# Nanobody mutants against a Bacteroidota transcriptional regulator

The target was a transcriptional regulator from Bacteroidota, possibly a single domain of it.

Target sequence: MKLVIVTAVEEFQKDVLKLFKNSNIQNFSSSDIDGHKNSAPVLMASSWFPGEKFGNESRLFFSFTNDENIDVLFLQIKEFNNQLETNNPIKAVVVPIEKFI

Starting nanobody, numbered sequentially along the chain: QVQLQESGGGLVQAGGSLRLSCAASGTVSSDDTVGWYRQAPGKEREFVATIASRDVTAYADSVKGRFTISRDNAKNTVYLQMNSLKPEDTAVYYCAVNLKRDPGELYWGQGTQVTVSS

The predicted pose of the binder on its target:
């Protein structure tokens, strides 16, 4: 059993739910999050353009599931991202579980 | 380098059956995840079925009970048995592989056309 964490921009929430369903991941938790990028010099972007939204509105999803379901999910996430016309890919990581209760 | 070759497409009447094959070359093994996707003209590509390690499978709701994915490791080939075909199954079918050891992009085949006449 492992922990899979998926993050996506808010507009992809329904897409992630479909990917989980198609990966036989029936149990998961989610939360609203704000995504932040620290990719530009401080002078360049954030202080000169009032009205710029701080961070991207996003969601975090996580599930405790098996490797086979995660492998299916990763294939589907990669396919979804391959078809994107924007640069907001769904992100996912898998974390081994050392201890749980 | 992975290369995938789909075959088995064609024209079939509604209610009929086809079996698609995805022959893999290169370093594809039974630990890798193979999927079938399809795309009809003017529509987004959609998930059909996957087979992961230990032959764990998943299916789209639209094909459950009619399609079966399987793997022949000796031939390094994945099959999609399509029964009870409907006109809405008409599409180009693509196989894709996600290498377990490679976090990179998917490897895709060229596609095979399936046409189901009413």
């Amino acid at each position: 059993m492992k922990l899979v964490i998926v993050t996506a921009v808010e507009e992809f929430q329904k897409d992630v739910l479909k990917l989980f369903k198609n990966s036989n991941i029936q149990n998961f938790s989610s939360s609203d999050i704000d995504g932040h990028k620290n990719s530009a010099p401080v002078l360049m972007a954030s202080s000169w353009f009032p009205g710029e939204k701080f961070g991207n509105e996003s969601r975090l999803f996580f599930s405790f599931t098996n490797d086979e379901n995660i492998d299916v999910l990763f294939l589907q996430i990669k396919e979804f991202n391959n078809q994107l016309e924007t640069n907001n890919p769904i992100k996912a990581v898998v974390v081994p579980i050392e201890k749980f209760i | 380098q992975v290369q995938l070759q789909e075959s088995g497409g064609g024209l079939v009447q509604a209610g009929g059956s086809l079996r698609l094959s995805c022959a893999a070359s290169g370093t594809v093994s039974s630990d890798d995840t193979v999927g079938w996707y399809r795309q009809a003209p003017g529509k987004e590509r959609e998930f059909v079925a996957t087979i992961a390690s230990r032959d764990v499978t998943a299916y789209a709701d639209s094909v459950k009970g009619r399609f079966t994915i399987s793997r022949d490791n000796a031939k390094n080939t994945v099959y999609l048995q399509m029964n009870s075909l409907k006109p809405e199954d008409t599409a180009v079918y693509y196989c894709a592989v996600n290498l377990k050891r490679d976090p990179g992009e998917l490897y895709w085949g060229q596609g095979t056309q399936v046409t189901v006449s009413s």

All structures and mutation effects described here were predicted by computation, and none was measured in an experiment.

## 1. A52I

A52I was expected to hurt binding severely compared with the starting design, which remained the current lead. Ala52, in CDR2, had only grazed the target's Glu68 and Val72, and with isoleucine there the complex could not be modelled reliably. The light contact may have marked a narrow gap with room for little more than a methyl group.

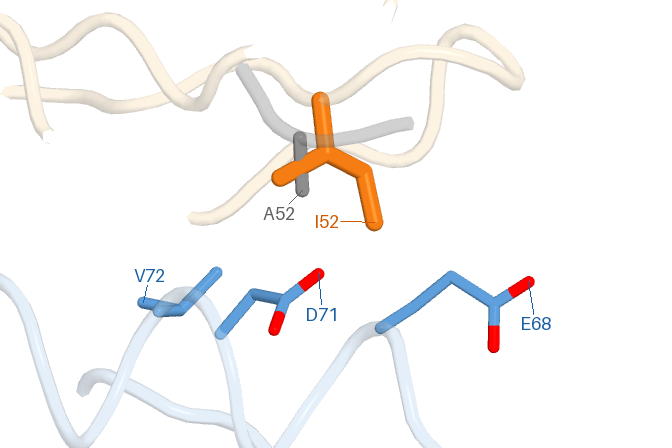
A52I beside the target's Glu68, Asp71 and Val72, with the old side chain in gray, the new one in orange and target residues in blue. Dashes in these pictures mark polar contacts in a single prediction; the text follows the consensus of the predictions, so the two can differ.

## 2. T33I

The T33I mutant was expected to be a much weaker binder than the current lead. Thr33, in CDR1, had rested against the target's Asp71 and Leu75, whereas the isoleucine mutant had no dependable docked position. Threonine's compact shape and mixed polarity may have suited a spot between an acid and a hydrophobic residue.

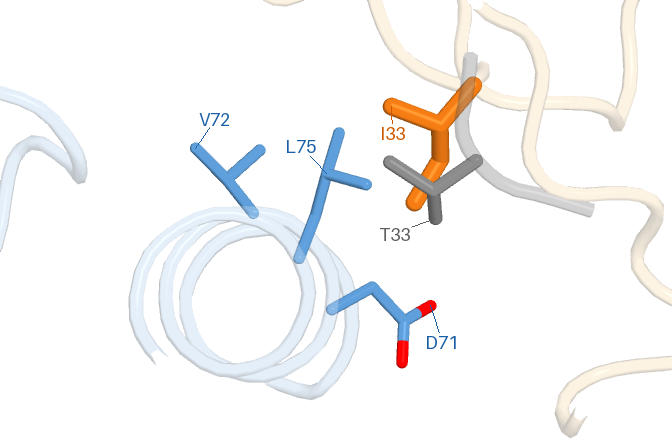
T33I with Asp71, Val72 and Leu75 of the target.

## 3. T33V

T33V was also expected to hurt, though less than isoleucine. Val33 kept threonine's contacts with the target's Asp71 and Leu75 and added one with Val72, so lost packing did not explain the result. Because valine is nearly the same shape as threonine, the comparison suggested that the hydroxyl was useful, perhaps as a polar neighbour for Asp71.

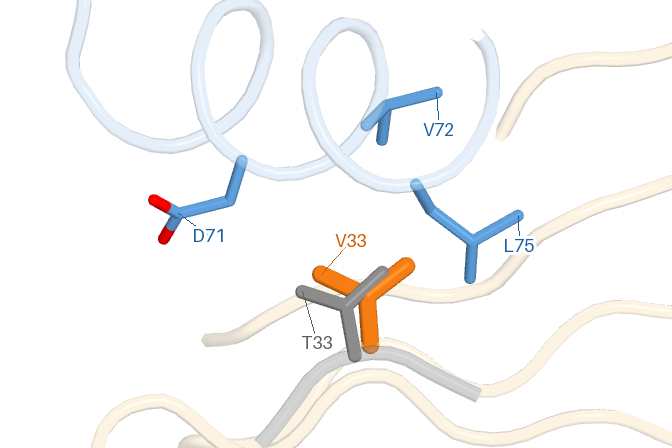
T33V among target residues Asp71, Val72 and Leu75.

## 4. V56Q

With V56Q, a far weaker binder was expected. Val56, in CDR2, had lain against the target's Glu68, and the glutamine mutant gave no trustworthy model of the complex. A short, branched side chain may have supported that glutamate or the nanobody's own loop better than a long, flexible amide could.

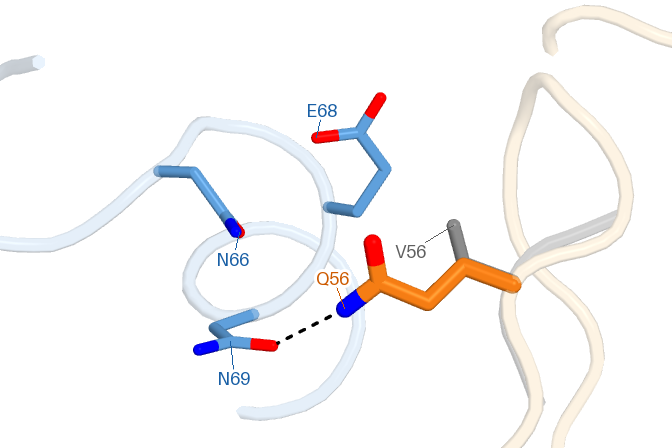
V56Q near the target's Asn66, Glu68 and Asn69.

## 5. T33D

T33D was expected to do serious harm to binding. Threonine's contacts with the target's Asp71 and Leu75 gave way to an uncertain binding mode. Aspartate would have put a negative charge next to Asp71 and offered little to Leu75. Together, the substitutions here suggested a need for a small, uncharged side chain with some polarity.

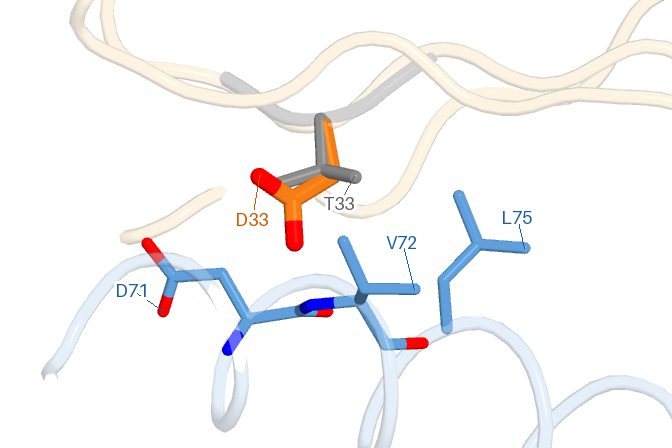
T33D laid onto the current lead's pose, with the target's Asp71, Val72 and Leu75.

## 6. K100L

The expected cost of K100L was large. Lys100, in CDR3, had formed a salt bridge with the target's Asp71, and the leucine mutant could not be placed on the target with confidence. Leucine has no charge to pair with an aspartate, so the loss of that bridge was the likeliest cause.

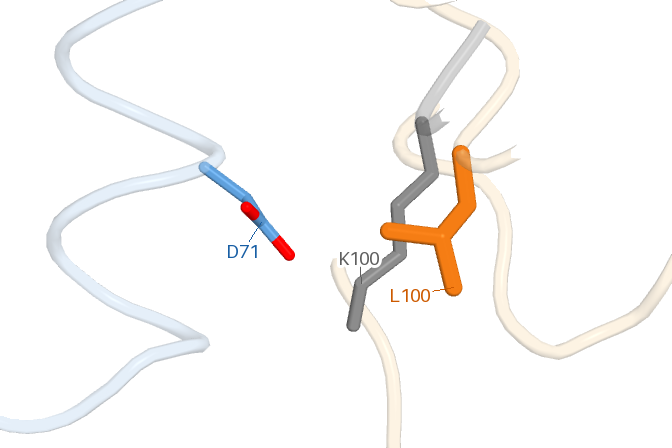
K100L and Asp71 of the target.

## 7. P103M

P103M was expected to make no real difference, and it was not carried forward. Pro103, in CDR3, had made a backbone hydrogen bond to the target's Lys78. Met103 only brushed that lysine, but the nanobody's neighbouring Asp102 gained a backbone hydrogen bond to it. The loop apparently compensated by engaging Lys78 from the adjacent position.

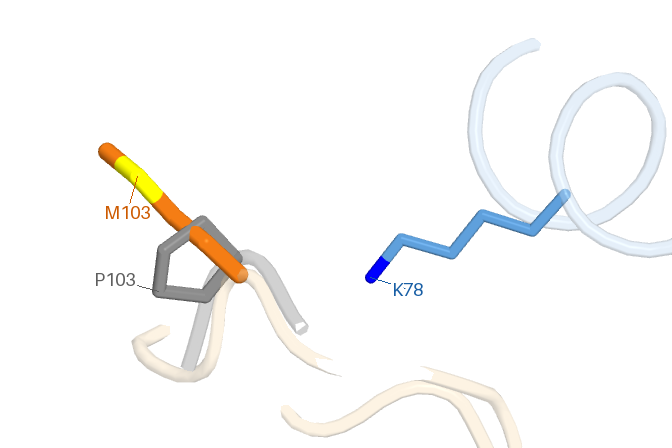
P103M next to the target's Lys78.

## 8. G35P

G35P was expected to hurt badly. Gly35, at the end of CDR1, had made only slight contact with the target's Leu75, and proline left the docking unresolved. Glycine's lack of a side chain may have left space that Leu75 needed. Proline also restricts the backbone and removes its amide hydrogen, which could have disturbed the nanobody's fold.

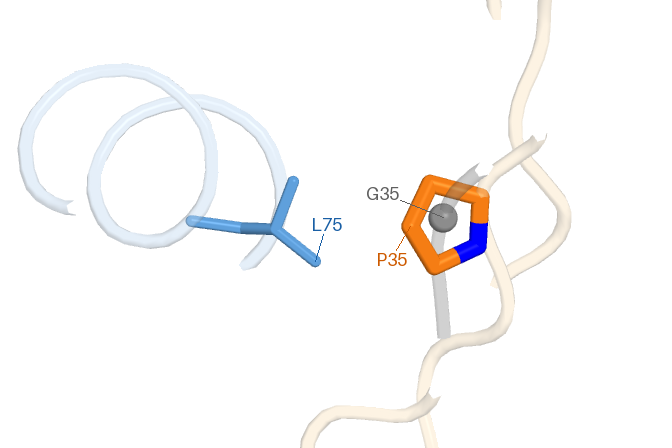
G35P facing Leu75 of the target.

## 9. V34L

Although chemically conservative, V34L was expected to give a much weaker binder. Residue 34, in CDR1, had marginal contact with the target's Leu75 both before and after. The losses appeared in CDR3, where Gly104 gave up its backbone hydrogen bond to the target's Lys78 and Leu106 no longer packed against Leu75. The larger side chain may have altered the nanobody's internal packing and shifted that loop.

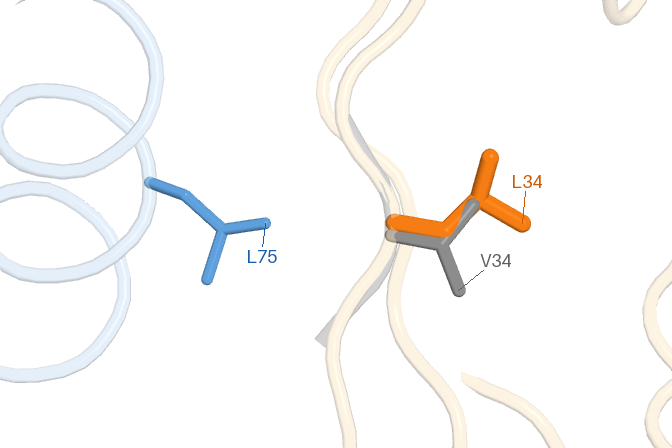
V34L with the target's Leu75.

## 10. G35T

The G35T mutant was expected to bind far more weakly than the current lead. Where glycine had sat lightly against the target's Leu75, threonine yielded no convincing complex. Threonine is well suited to a beta strand and keeps the amide hydrogen, so crowding became a more plausible shared explanation than anything peculiar to proline.

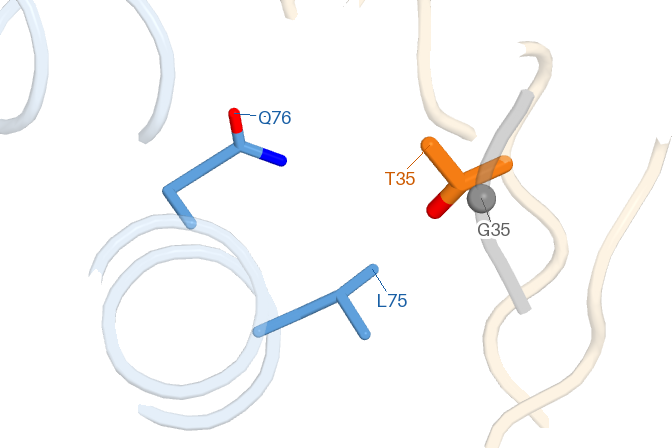
G35T near target residues Leu75 and Gln76.

## 11. N98R

N98R was expected to hurt. Asn98, in CDR3, had packed against the target's Leu75 and Lys78 and hydrogen-bonded to the lysine. Arg98 lay against Phe74 and Leu75 instead, leaving Lys78, and the nanobody's Pro103 lost its backbone hydrogen bond to that lysine too. A positive side chain was probably a poor neighbour for the lysine's own positive charge.

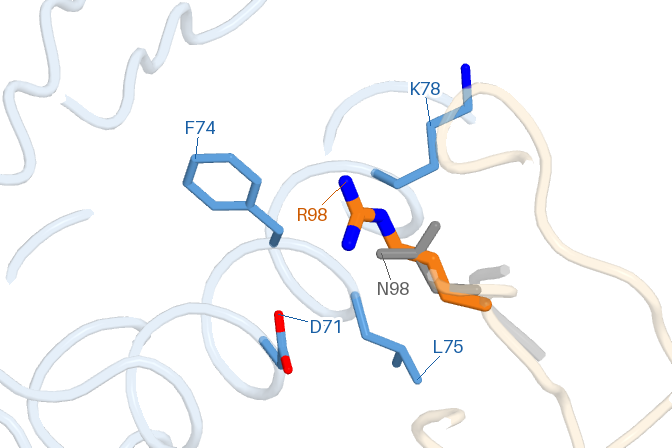
N98R with the target's Asp71, Phe74, Leu75 and Lys78.

## 12. N98Y

N98Y was expected neither to help nor to hurt appreciably, so the current lead kept its asparagine. Tyr98 retained packing with the target's Leu75 and Lys78 and extended it to Asp71 and Phe74. However, the hydrogen bonds to Lys78 from both residue 98 and the backbone of the nanobody's Pro103 disappeared. The ring's broader contact seemed to roughly repay the lost polar interactions.

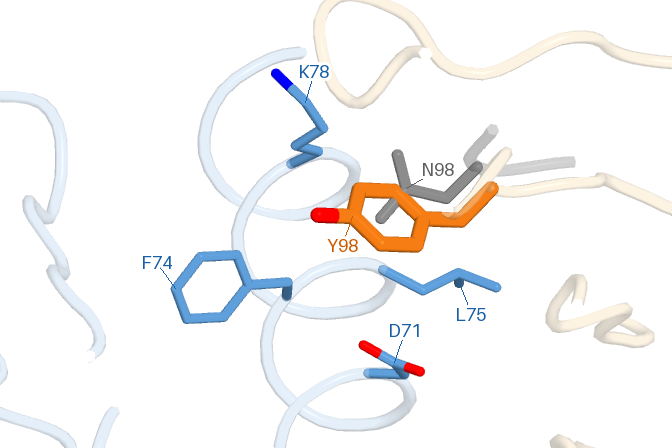
N98Y alongside Asp71, Phe74, Leu75 and Lys78 of the target.

## 13. L106W

L106W was expected to weaken binding sharply. Leu106, in CDR3, had nestled against the target's Leu75, Lys78 and Glu79, while the tryptophan mutant had no reliable binding geometry. Leucine could match Leu75 and the carbon stems of the two charged residues, and a rigid indole was probably too large for the same space.

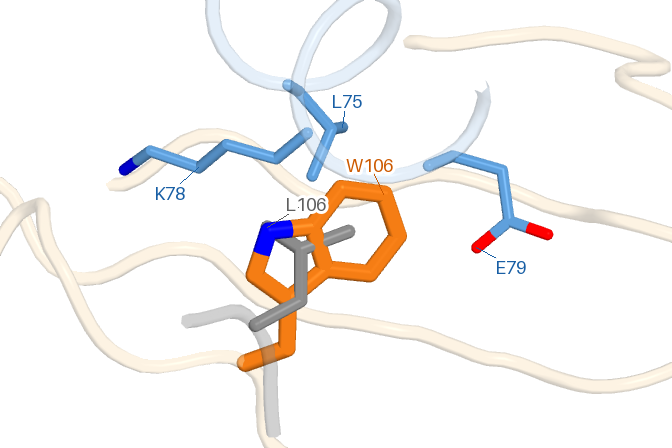
L106W with the target's Leu75, Lys78 and Glu79.

## 14. A52E

A much weaker binder was expected from A52E. Alanine had been in faint contact with the target's Glu68 and Val72, and glutamate, like isoleucine, left the position of the nanobody in doubt. That both a hydrophobic and a charged replacement fared so poorly pointed to limited room, possibly compounded here by repulsion from Glu68.

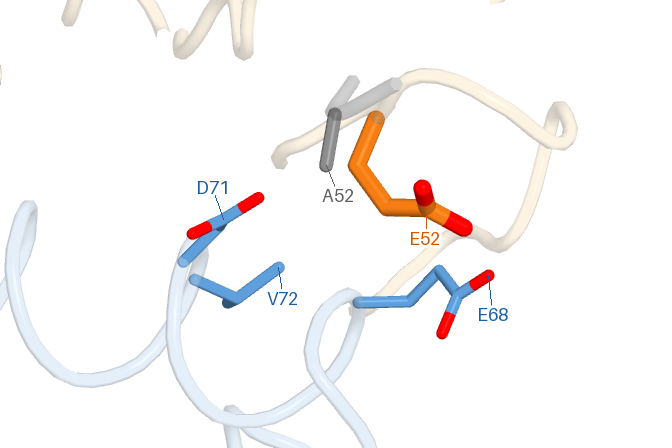
A52E beside target residues Glu68, Asp71 and Val72.

## 15. T50I

T50I was expected to leave binding about where it was, and it was not adopted. Thr50, in CDR2, had packed against the target's Val72, and Ile50 reached Leu75 and Gln76 as well. This position evidently had space for a larger hydrophobic group, but the contacts did not show why the extra packing brought no gain.

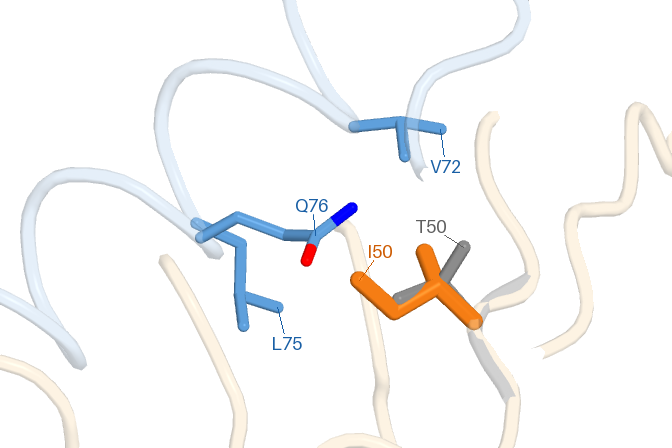
T50I with Val72, Leu75 and Gln76 of the target.

## 16. G35I

G35I was expected to be very damaging to binding. Glycine's slight contact with the target's Leu75 was again replaced by a complex too uncertain to interpret. A hydrophobic side chain might have seemed a natural partner for leucine, but proline, threonine and isoleucine together suggested that this position had little space to fill.

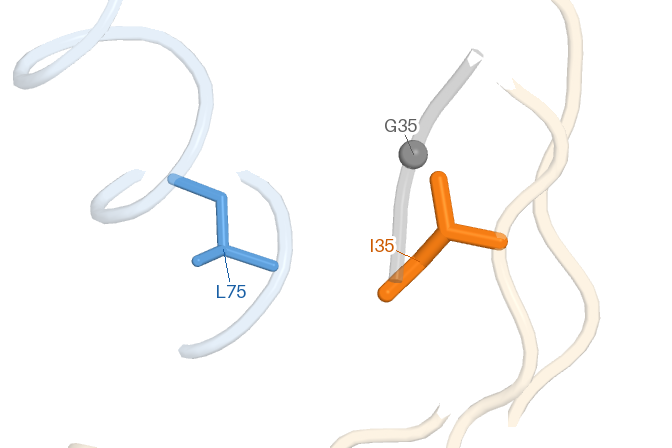
G35I opposite the target's Leu75.

## 17. S53G

The S53G mutant was expected to be a considerably weaker binder. Ser53, in CDR2, had only skimmed the target's Glu68 and Asp71, and Gly53 made no consistent contact. The adjacent Arg54 of the nanobody also lost its salt bridge to Glu68. Serine may have mattered mainly by holding the loop in a shape that presented this arginine, a shape that glycine could have loosened.

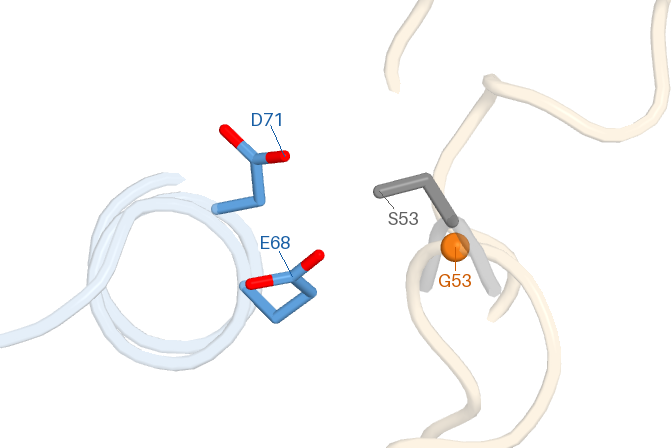
S53G near the target's Glu68 and Asp71.

## 18. A58G

A58G was expected to help, and this mutant became the current lead. Residue 58, in CDR2, had only glancing contact with the target's Asn22, Asn24 and Val72, whether as alanine or glycine. The gains came nearby in the nanobody: Tyr59 formed a backbone-to-backbone hydrogen bond with the target's Asn22, and framework Asp61 packed against Lys21, its salt-bridge partner. Removing the methyl group may have let this stretch of backbone settle closer to the target.

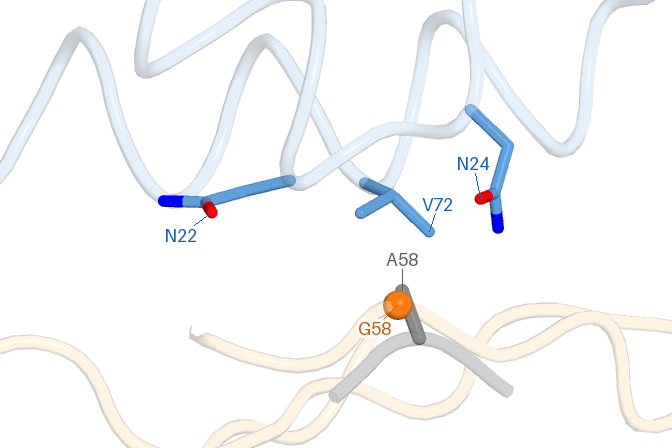
A58G with target residues Asn22, Asn24 and Val72.

## 19. N98D

Added to the current lead carrying A58G, N98D was expected to give a stronger binder, and it was kept. Asp98 preserved asparagine's packing against the target's Leu75 and Lys78, while the hydrogen bond to Lys78 became a salt bridge. Aspartate supplied a complementary charge with almost no change in shape. Charge pairing offered a consistent reading of this position, since positive arginine had been expected to hurt and uncharged tyrosine to change little.

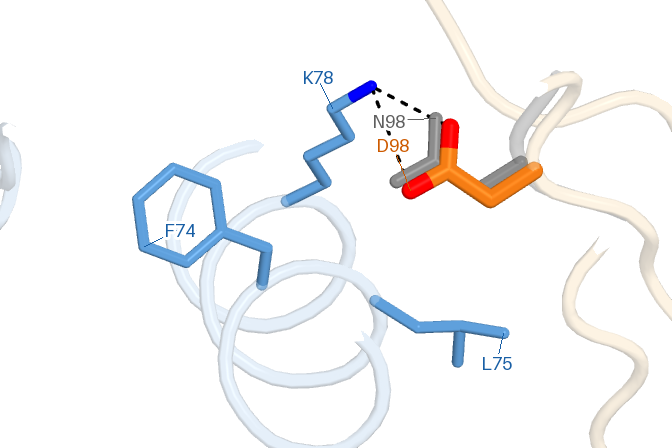
N98D with the target's Phe74, Leu75 and Lys78.

## The final design and what the target favors

The best design overall carried A58G+N98D. It was expected to be a stronger binder than the starting nanobody, and its interface was modelled with confidence.

Final sequence: QVQLQESGGGLVQAGGSLRLSCAASGTVSSDDTVGWYRQAPGKEREFVATIASRDVTGYADSVKGRFTISRDNAKNTVYLQMNSLKPEDTAVYYCAVDLKRDPGELYWGQGTQVTVSS

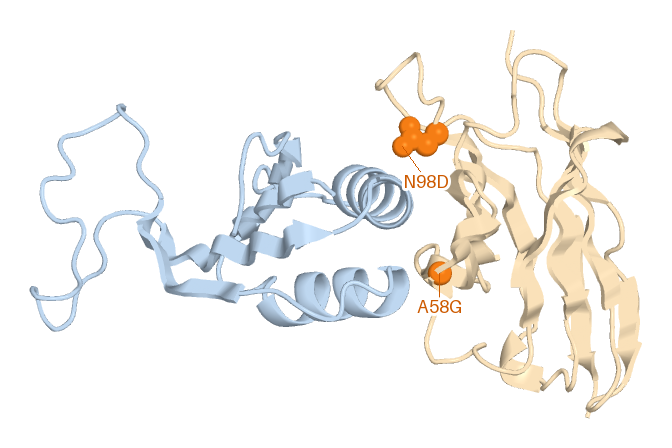
The whole final complex, with the target in pale blue, the nanobody in pale orange and the side chains that differ from the start as orange spheres.

The predictions favored a close fit around the target's helical stretch from Glu68 to Gln83. At its centre, Leu75 was contacted by the nanobody's Thr33, Tyr37, Asp98 and Leu106, while Thr50 covered the target's Val72. Small, polar threonine was preferred at 33, and leucine over tryptophan at 106. Position 50 accepted either threonine or isoleucine.

Around this centre, the models favored complementary charges. The nanobody's Arg54, Lys100 and Arg45 paired with the target's Glu68, Asp71 and Glu79, respectively, and its Asp61 and Asp98 paired with Lys21 and Lys78. Framework Phe47 rested against the target's Asn22 and Gln76, and Trp108 against Glu79, although no framework position was varied.

Backbone hydrogen bonds also carried the predicted interface, linking the nanobody's Thr57 and Tyr59 to the target's Asn24 and Asn22, and its Pro103 and Gly104 to Lys78. Glycine at 58, Ser53 and Val34 appeared to act indirectly, by positioning other nanobody residues.

For further designs, the predictions favored keeping Gly35 and Ala52 small, retaining valine at 56, and keeping a positive charge at 100 and a compact acid at 98. They argued against an acid at 33 or 52, a positive charge at 98, and added bulk at 34, 35, 52 or 106, where even a lightly touching side chain could have little room to grow.